Client: The target is a Kazal-like domain-containing protein from Bacteroidota: MKTPHKLSFFALLITIFMLMGCEREAAVIIPKCVERPQPNCYCPMVYDPVCGCNGVTYSNGCVAGCNGIVDYTKGACNSNHNTM

The starting binder is this nanobody: QVQLVESGGGLVQPGGSLRLSCAASGSTVRPLGSGWYRQAPGKQRELVAHITGGGITYYADSVKGRFTISRDNAKNTVYLQMNSLKPEDTAVYYCNEQTVPPGAIIRGLGNVYSSWGQGTQVTVSS

Modelled complex:
């Protein structure tokens, strides 16, 4: 003879697991691409342009970093060829 | 005013490592930026690495991932750790510092002193 108590226990555990299984840590919403000027920031006078994640062209990676922009790509931003 | 003395150059085999030091003497001012430049025979002097007073670094593409610039403010010394050295890294290496006179207010680049060391030879060869 089967005990219905064990079947009910597994069904309860599955229900609890499905409620907990949607655990997605909410990302802290930090604007990743907003300028934040840095103090004591003297950069070399070198033209080696980068395109910041904010769509701003900086004269070099040091200048981007001095504005708090650490995500950038090599080369000037090309507004005429930007793709959405 | 500020005298910069480079050291740590020498002869090393390809793939080897060197650590350059740039010691500032007579300086009581805070540096705004420090850098390493190099000049190979028949070539223009080029920036290798730079570090700001706030610790932001910049590297030439040719050395990125192989060289590391750092500063020890207690010793008034800037270092260049050079790893995975190649024959094309052969040059005279110069340190450079940008400083502010005591009590000066920075209103742009016009009040910044720039000082150079005498250079140290780095030779990478079999």
């Amino acid at each position: 003879m089967k005990t219905p108590h064990k079947l009910s226990f597994f069904a309860l555990l599955i229900t609890i697991f499905m409620l907990m299984g949607c655990e997605r840590e909410a990302a802290v919403i930090i604007p990743k691409c907003v300028e934040r000027p840095q103090p004591n920031c003297y950069c070399p006078m070198v033209y080696d342009p980068v395109c910041g994640c904010n769509g701003v062209t900086y004269s070099n990676g040091c200048v981007a970093g001095c504005n708090g922009i650490v995500d950038y790509t090599k080369g000037a931003c090309n507004s005429n060829h930007n793709t959405m | 005013q500020v005298q910069l003395v480079e050291s740590g150059g020498g002869l090393v085999q390809p793939g080897g490592s060197l650590r350059l030091s740039c010691a500032a003497s007579g300086s009581t001012v805070r540096p705004l930026g420090s850098g390493w430049y190099r000049q190979a025979p028949g070539k223009q002097r080029e920036l290798v690495a730079h570090i700001t007073g706030g610790g932001i670094t910049y590297y030439a593409d040719s050395v990125k991932g192989r060289f590391t610039i750092s500063r020890d403010n207690a010793k008034n010394t800037v270092y260049l750790q050079m790893n995975s050295l190649k024959p094309e890294d052969t040059a005279v290496y110069y340190c450079n510092e940008q400083t502010v006179p005591p009590g000066a207010i920075i209103r742009g680049l016009g009040n910044v002193y720039s000082s150079w060391g005498q250079g140290t030879q780095v030779t990478v060869s079999s």

Where do they meet?

Consultant: The structures here are computed, so every effect on binding is a prediction rather than a measurement. Numbering runs sequentially along each chain, without an antibody scheme.

The site centres on the target loop from Gln38 to Asp48 and a neighbouring helix carrying Cys62, Gly65 and Cys66. In the binder's CDR2, His50 hydrogen-bonds to the backbone of target Tyr42, Ile56 rests on the helix, and Tyr58 hydrogen-bonds to target Asp48. From CDR3, Gln98, Leu109 and Val112 gather around target Tyr42. In the framework, Leu47 covers target Pro44 and Val46, while Asp61 forms a salt bridge with target Lys74.

Client: What does the first round's mutation, P31S in CDR1, do?

Consultant: It brings a predicted gain and becomes the working design. Pro31 has no consistent target contact, and serine only grazes target Asn40. That hardly explains the gain, though removing proline may free the loop to settle differently.

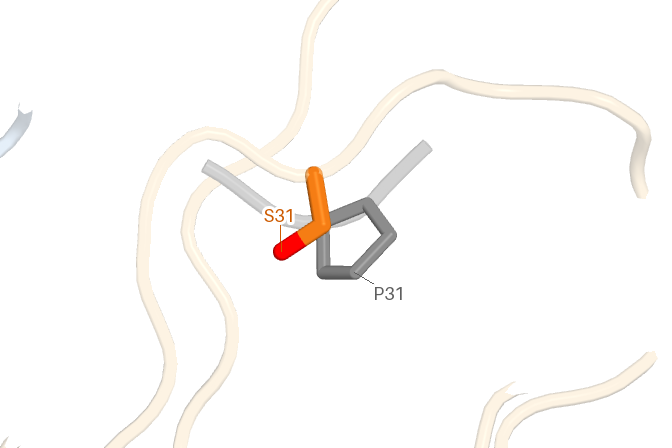
P31S is shown with the old side chain gray and the new one orange; target residues are blue in close-ups, but none is near enough to appear here. In every panel, a dashed line is a polar contact in that particular model; the description keeps to bonds found in a majority of the models.

Client: What about T52S/I56Y/I106E, spanning CDR2 and CDR3?

Consultant: It ranks far worse. In the working design, Thr52 lies against target Cys41, Ile56 covers the helix, and Ile106 has no regular partner. The variant cannot be placed reliably, and this round alone cannot separate the three mutations.

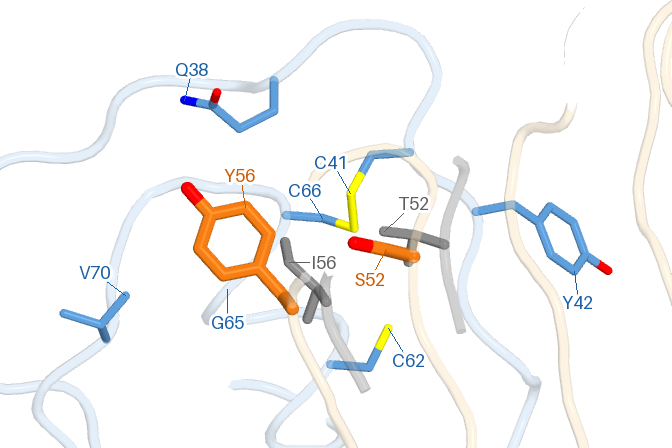
I56Y and T52S are shown with target Gln38, Cys41, Tyr42, Cys62, Gly65 and Cys66.

Client: And I56Y/I106E, leaving Thr52 alone?

Consultant: Predicted binding is again greatly reduced, with no dependable pose to show what replaces Ile56's helix contacts. The loss therefore does not require T52S.

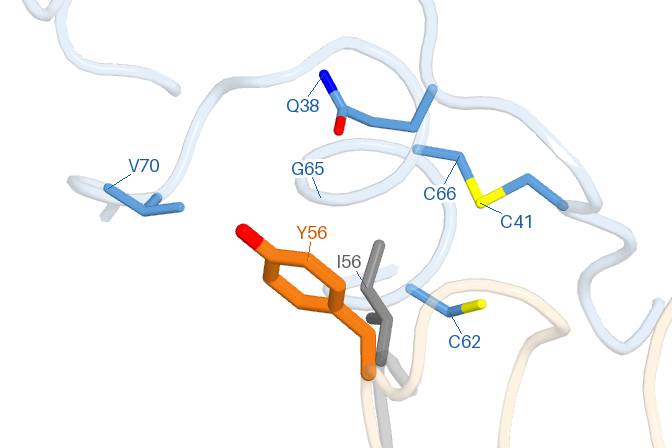
I56Y is laid onto the earlier design's pose, beside target Gln38, Cys41, Cys62, Gly65 and Cys66.

Client: How does I56Y fare by itself?

Consultant: It ranks worse. Isoleucine fits against target Cys62, Gly65 and Cys66, whereas the tyrosine variant's placement is uncertain. The larger ring may be hard to accommodate with CDR2 as it stands. The steeper loss in the previous round suggests that I106E adds harm of its own.

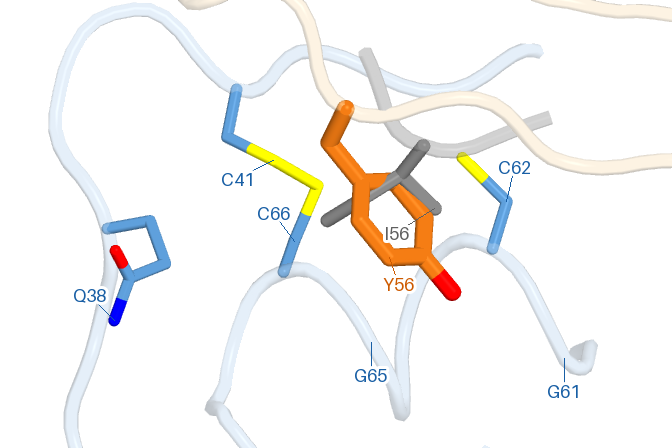
I56Y appears with target Gln38, Cys41, Gly61, Cys62, Gly65 and Cys66.

Client: What happens with T52S/G54P in CDR2?

Consultant: The modelled interface improves, and both mutations join P31S in the working design. Ser52 keeps threonine's contact with target Cys41. Position 54 trades glycine's backbone hydrogen bond to target Asn40 for proline packing against Cys41. Proline may also stiffen the loop in a useful shape, but the credit belongs to the pair.

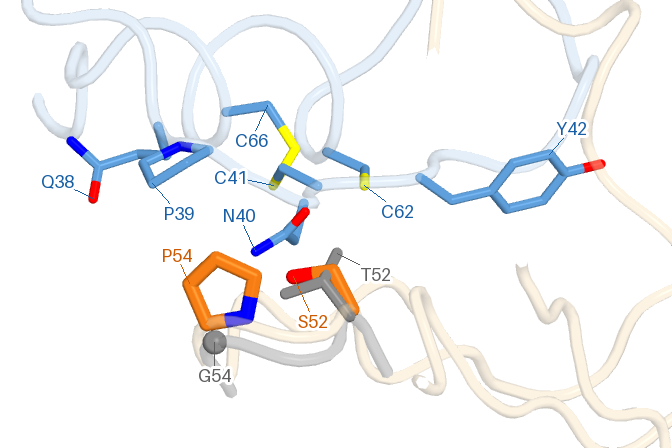
T52S/G54P is shown with target Gln38 through Tyr42, Cys62 and Cys66.

Client: What comes of R30S/H50V/I56N?

Consultant: A large predicted loss. In the working design, Arg30 hydrogen-bonds to target Asn40, His50 to the Tyr42 backbone, and Ile56 touches the helix. Serine is much shorter than arginine, valine's side chain cannot hydrogen-bond, and asparagine is polar. Any of these could matter, and no trustworthy pose distinguishes them.

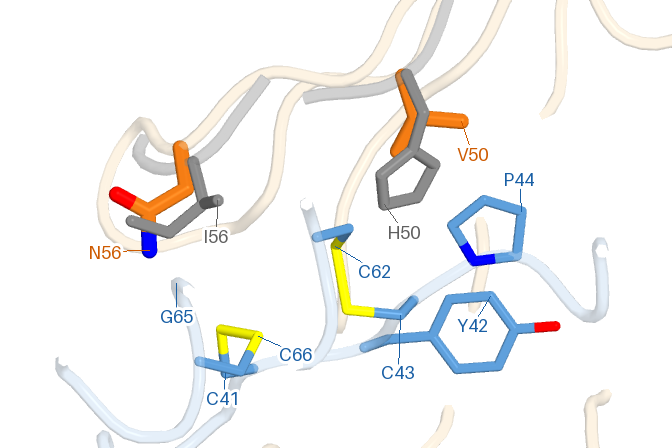
H50V and I56N are laid onto the earlier design's pose, near target Cys41 through Pro44, Cys62 and Gly65.

Client: How about Y58F, which removes only a hydroxyl?

Consultant: Predicted affinity decreases. Phe58 still lies against target Asp48 and Asn60, and touches Gly61 and Cys62, but the hydrogen bond to Asp48 and the Val46 contact are gone. Binder Ile56 also loses target Cys62. The hydroxyl probably both satisfies the carboxylate and positions the ring.

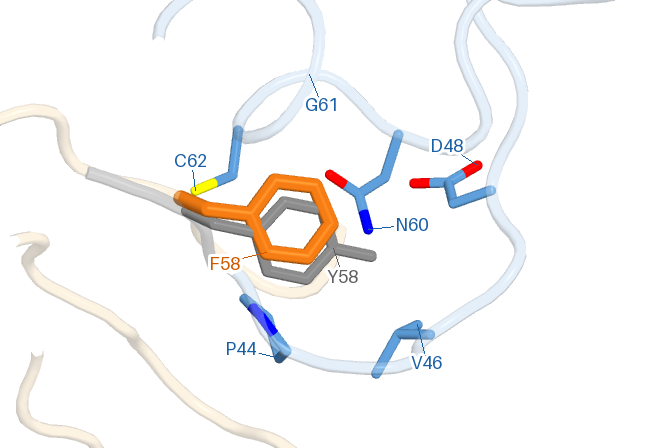
Y58F is shown among target Pro44, Val46, Asp48, Asn60, Gly61 and Cys62.

Client: And H50L/I56W/Y58M, all in CDR2?

Consultant: That combination ranks far worse, and its pose is unresolved. Leucine and methionine cannot reproduce the hydrogen bonds from His50 and Tyr58 to target Tyr42 and Asp48, while tryptophan adds bulk where Ile56 meets the helix. Hydrophobic surface seems a poor substitute, though the individual effects are unknown.

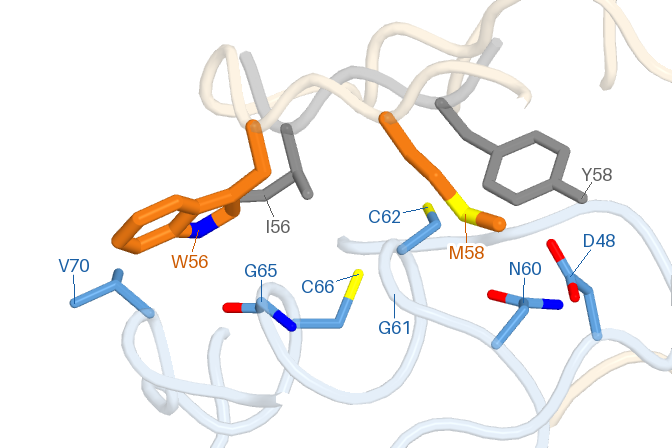
Y58M and I56W appear with target Asp48, Asn60, Cys62, Gly65 and Cys66.

Client: What does P54R/V112Q do?

Consultant: The modelled interface deteriorates. Arg54 keeps proline's contact with target Cys41, reaches Pro39 and hydrogen-bonds to Gln38. In CDR3, however, Gln112 only brushes target Tyr42, where valine sits snugly. Losing proline's rigidity or valine's nonpolar contact may outweigh the new bond.

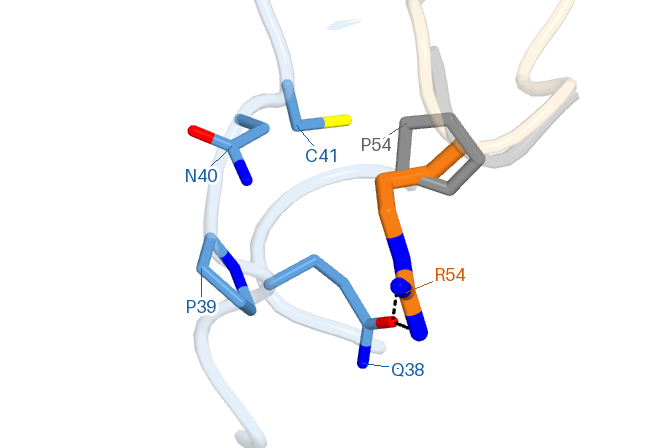
P54R is shown beside target Gln38, Pro39, Asn40 and Cys41.

Client: Where does L32K/Y58D rank?

Consultant: Far worse, with no reliable placement. In the working design, CDR1's Leu32 rests on target Asn40 and shares a backbone hydrogen bond with Tyr42, so lysine brings charge into a packed spot. Aspartate removes the Tyr58 ring and could repel target Asp48. Either mutation might be responsible.

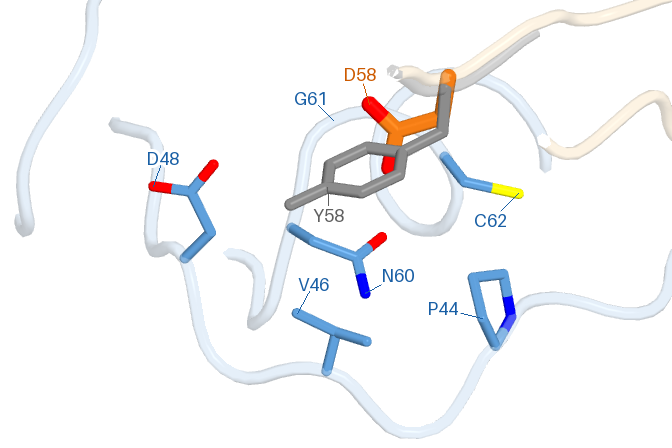
Y58D is laid onto the earlier design's pose, with target Pro44, Val46, Asp48 and Asn60.

Client: What is the result of I56N/L109P?

Consultant: Predicted binding is reduced. Asn56 retains isoleucine's contacts with target Cys62 and Gly65 and adds hydrogen bonds to Gln38 and the Gly65 backbone. Binder Pro54 also reaches Gln38. But Pro109 gives up leucine's packing against target Tyr42 and Met45. That may be the greater cost, especially as new hydrogen bonds often just replace bonds to water.

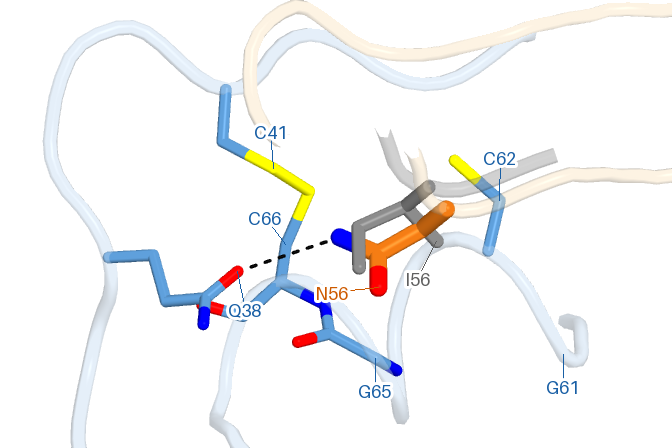
I56N appears with target Gln38, Cys41, Cys62, Gly65 and Cys66.

Client: And P54E alone?

Consultant: Predicted affinity decreases sharply. Glutamate touches target Cys41 just as proline does, so the contacts do not explain it. Added loop flexibility or a poorly accommodated charge are plausible causes.

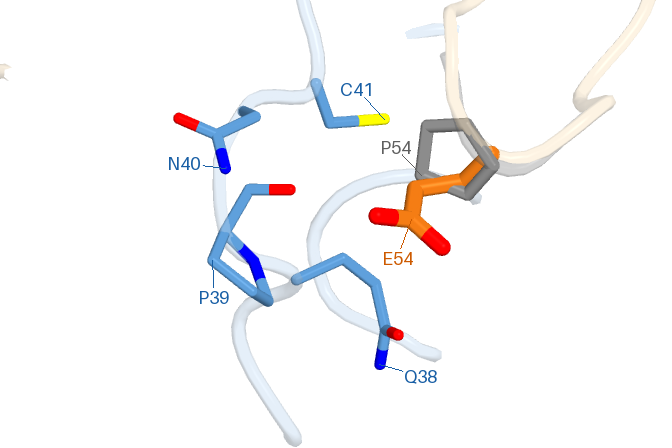
P54E is shown next to target Gln38, Pro39, Asn40 and Cys41.

Client: How does P54M/Q98L compare?

Consultant: The modelled interface deteriorates greatly. Met54 still meets target Cys41, but Leu98 keeps little of glutamine's contact with target Tyr42. That tyrosine also loses its backbone hydrogen bond with binder Leu32 and its packing with binder His50. Together, the mutations appear to loosen the arrangement around it.

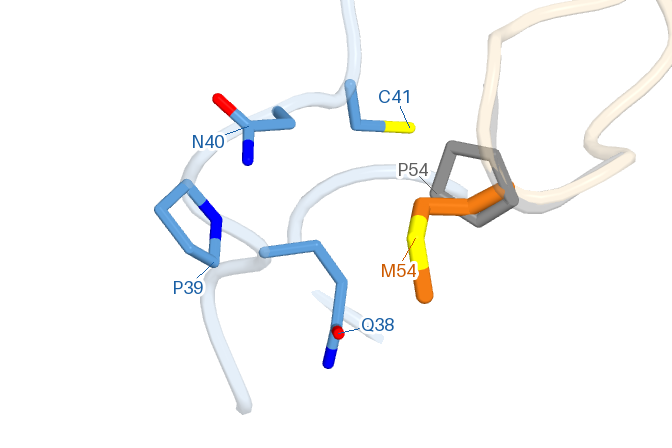
P54M appears alongside target Gln38 through Cys41.

Client: What about R30G/Y58E?

Consultant: It gives a large predicted loss and no convincing pose. The side chains that hydrogen-bond to target Asn40 and Asp48 are both replaced. As with Y58D, an acid near Asp48 is a reasonable suspect, but neither acidic mutation is seen alone.

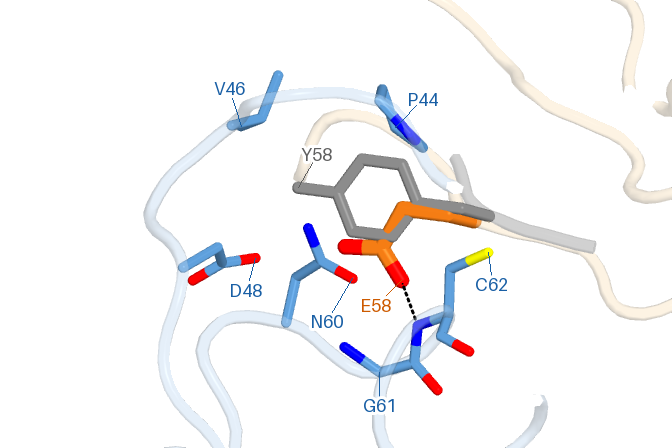
Y58E is shown with target Pro44, Val46, Asp48 and Asn60.

Client: What does I56Y do in the current working design?

Consultant: Predicted affinity increases, and the mutation is kept. Ile56 touches target Cys62 and Gly65, while Tyr56 also reaches Gln38, Cys41 and Cys66, bridging loop and helix. Binder Tyr58 gains target Pro44, although binder Leu47 loses Val46.

The same mutation ranks worse without T52S/G54P, the only difference between the two backgrounds. That pair presumably shapes CDR2 so that the ring fits.

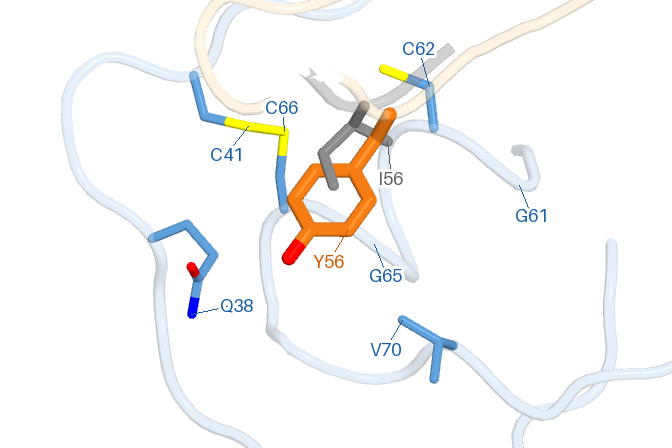
I56Y is shown among target Gln38, Cys41, Cys62, Gly65, Cys66 and Val70.

Client: How does G53S/T57V/I106Y fare?

Consultant: Predicted binding is improved, and all three enter the working design. Before and after, position 53 only skims target Asn40, and position 57 skims Gly61 and Cys62. The visible change is in CDR3. Ile106 scarcely reaches Asn40, whereas Tyr106 hydrogen-bonds to it through its own backbone and lies against target Cys41 and Tyr42. The ring may hold that backbone in place, though this round does not isolate its contribution.

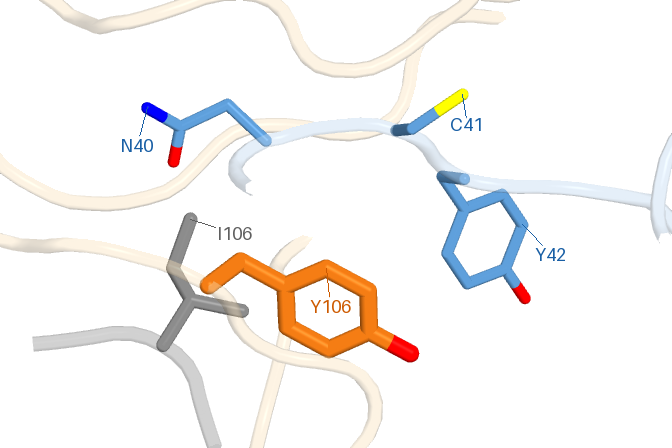
I106Y appears with target Asn40, Cys41 and Tyr42.

Client: What follows from S53M?

Consultant: Predicted binding is essentially unchanged, so Ser53 stays. Both side chains make only glancing contact with target Asn40, suggesting that methionine's extra length finds nothing useful.

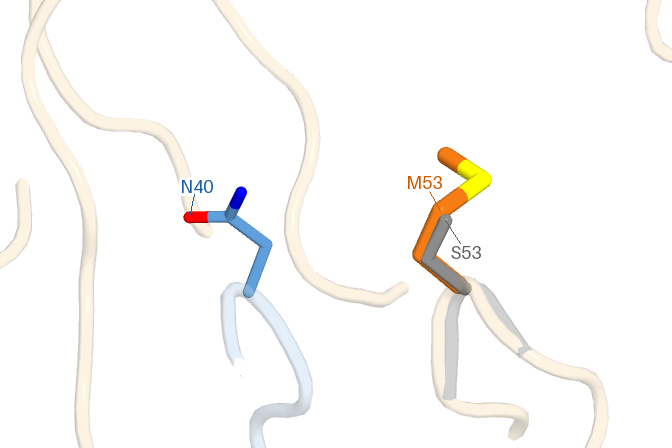
S53M is shown near target Asn40.

Client: And P54Y/Y56L/Y106I?

Consultant: It ranks far worse, without a credible pose. The mutations replace the proline against target Cys41, the ring bridging loop and helix, and the ring beside target Tyr42. Smaller aliphatic side chains may not cover what the tyrosines do, but the loss cannot be divided among the three changes.

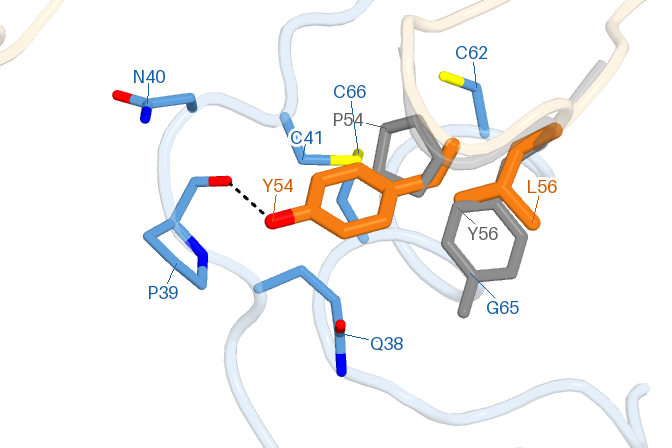
Y56L and P54Y appear with target Gln38 through Cys41, Cys62, Gly65 and Cys66.

Client: What does Q98W in CDR3 do?

Consultant: It ranks about the same, and Gln98 is retained. Tryptophan lies against target Tyr42 as glutamine does, with no evident benefit from its larger surface.

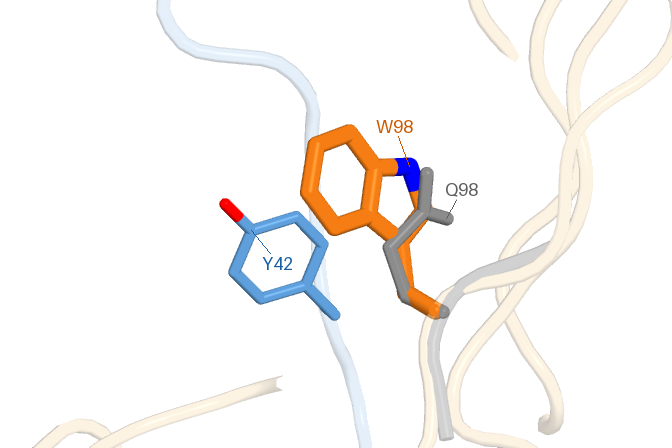
Q98W is shown beside target Tyr42.

Client: Which design is best overall?

Consultant: The one carrying P31S/T52S/G53S/G54P/I56Y/T57V/I106Y. It ranks far better than the start, and its interface is predicted with confidence.

Its sequence is: QVQLVESGGGLVQPGGSLRLSCAASGSTVRSLGSGWYRQAPGKQRELVAHISSPGYVYYADSVKGRFTISRDNAKNTVYLQMNSLKPEDTAVYYCNEQTVPPGAIYRGLGNVYSSWGQGTQVTVSS

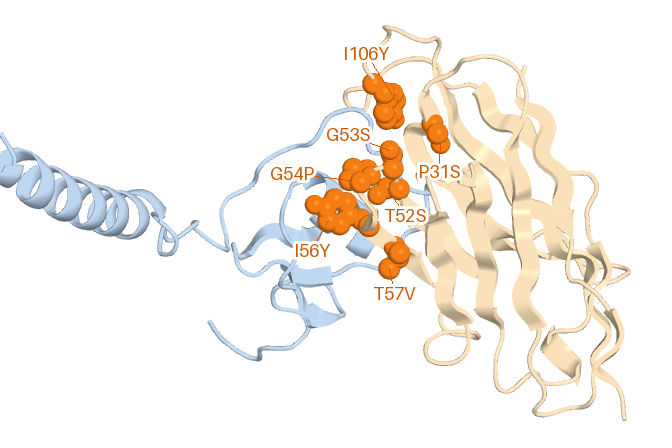
The whole final complex is shown with the target pale blue, the binder pale orange, and side chains that differ from the start as orange spheres.

Client: What does this target want from a binder?

Consultant: The predictions favor close packing and hydrogen bonds along target Asn40 to Pro44. Binder Leu32 and His50 bond to the Tyr42 backbone, Tyr106 engages Asn40 through Tyr42, and Gln98 and Val112 flank Tyr42. Binder Arg30, Leu47 and Asp61 add contacts with target Asn40, Pro44 and Lys74, respectively.

In CDR2, they favor tyrosine at 58, with its hydroxyl directed at target Asp48, and a small serine at 52 paired with a rigid proline at 54. With that pair present, tyrosine at 56 spans the target's loop and helix. There is some latitude at binder positions 53 and 98, which accept methionine and tryptophan, respectively, without a predicted gain.

They disfavor glutamate at 54, removing the hydroxyl at 58, and tyrosine at 56 in the original CDR2. Less directly, combined mutations argue against acids at 58 or 106, replacing His50 with an aliphatic residue, and giving up nonpolar packing around target Tyr42, even when new hydrogen bonds appear elsewhere.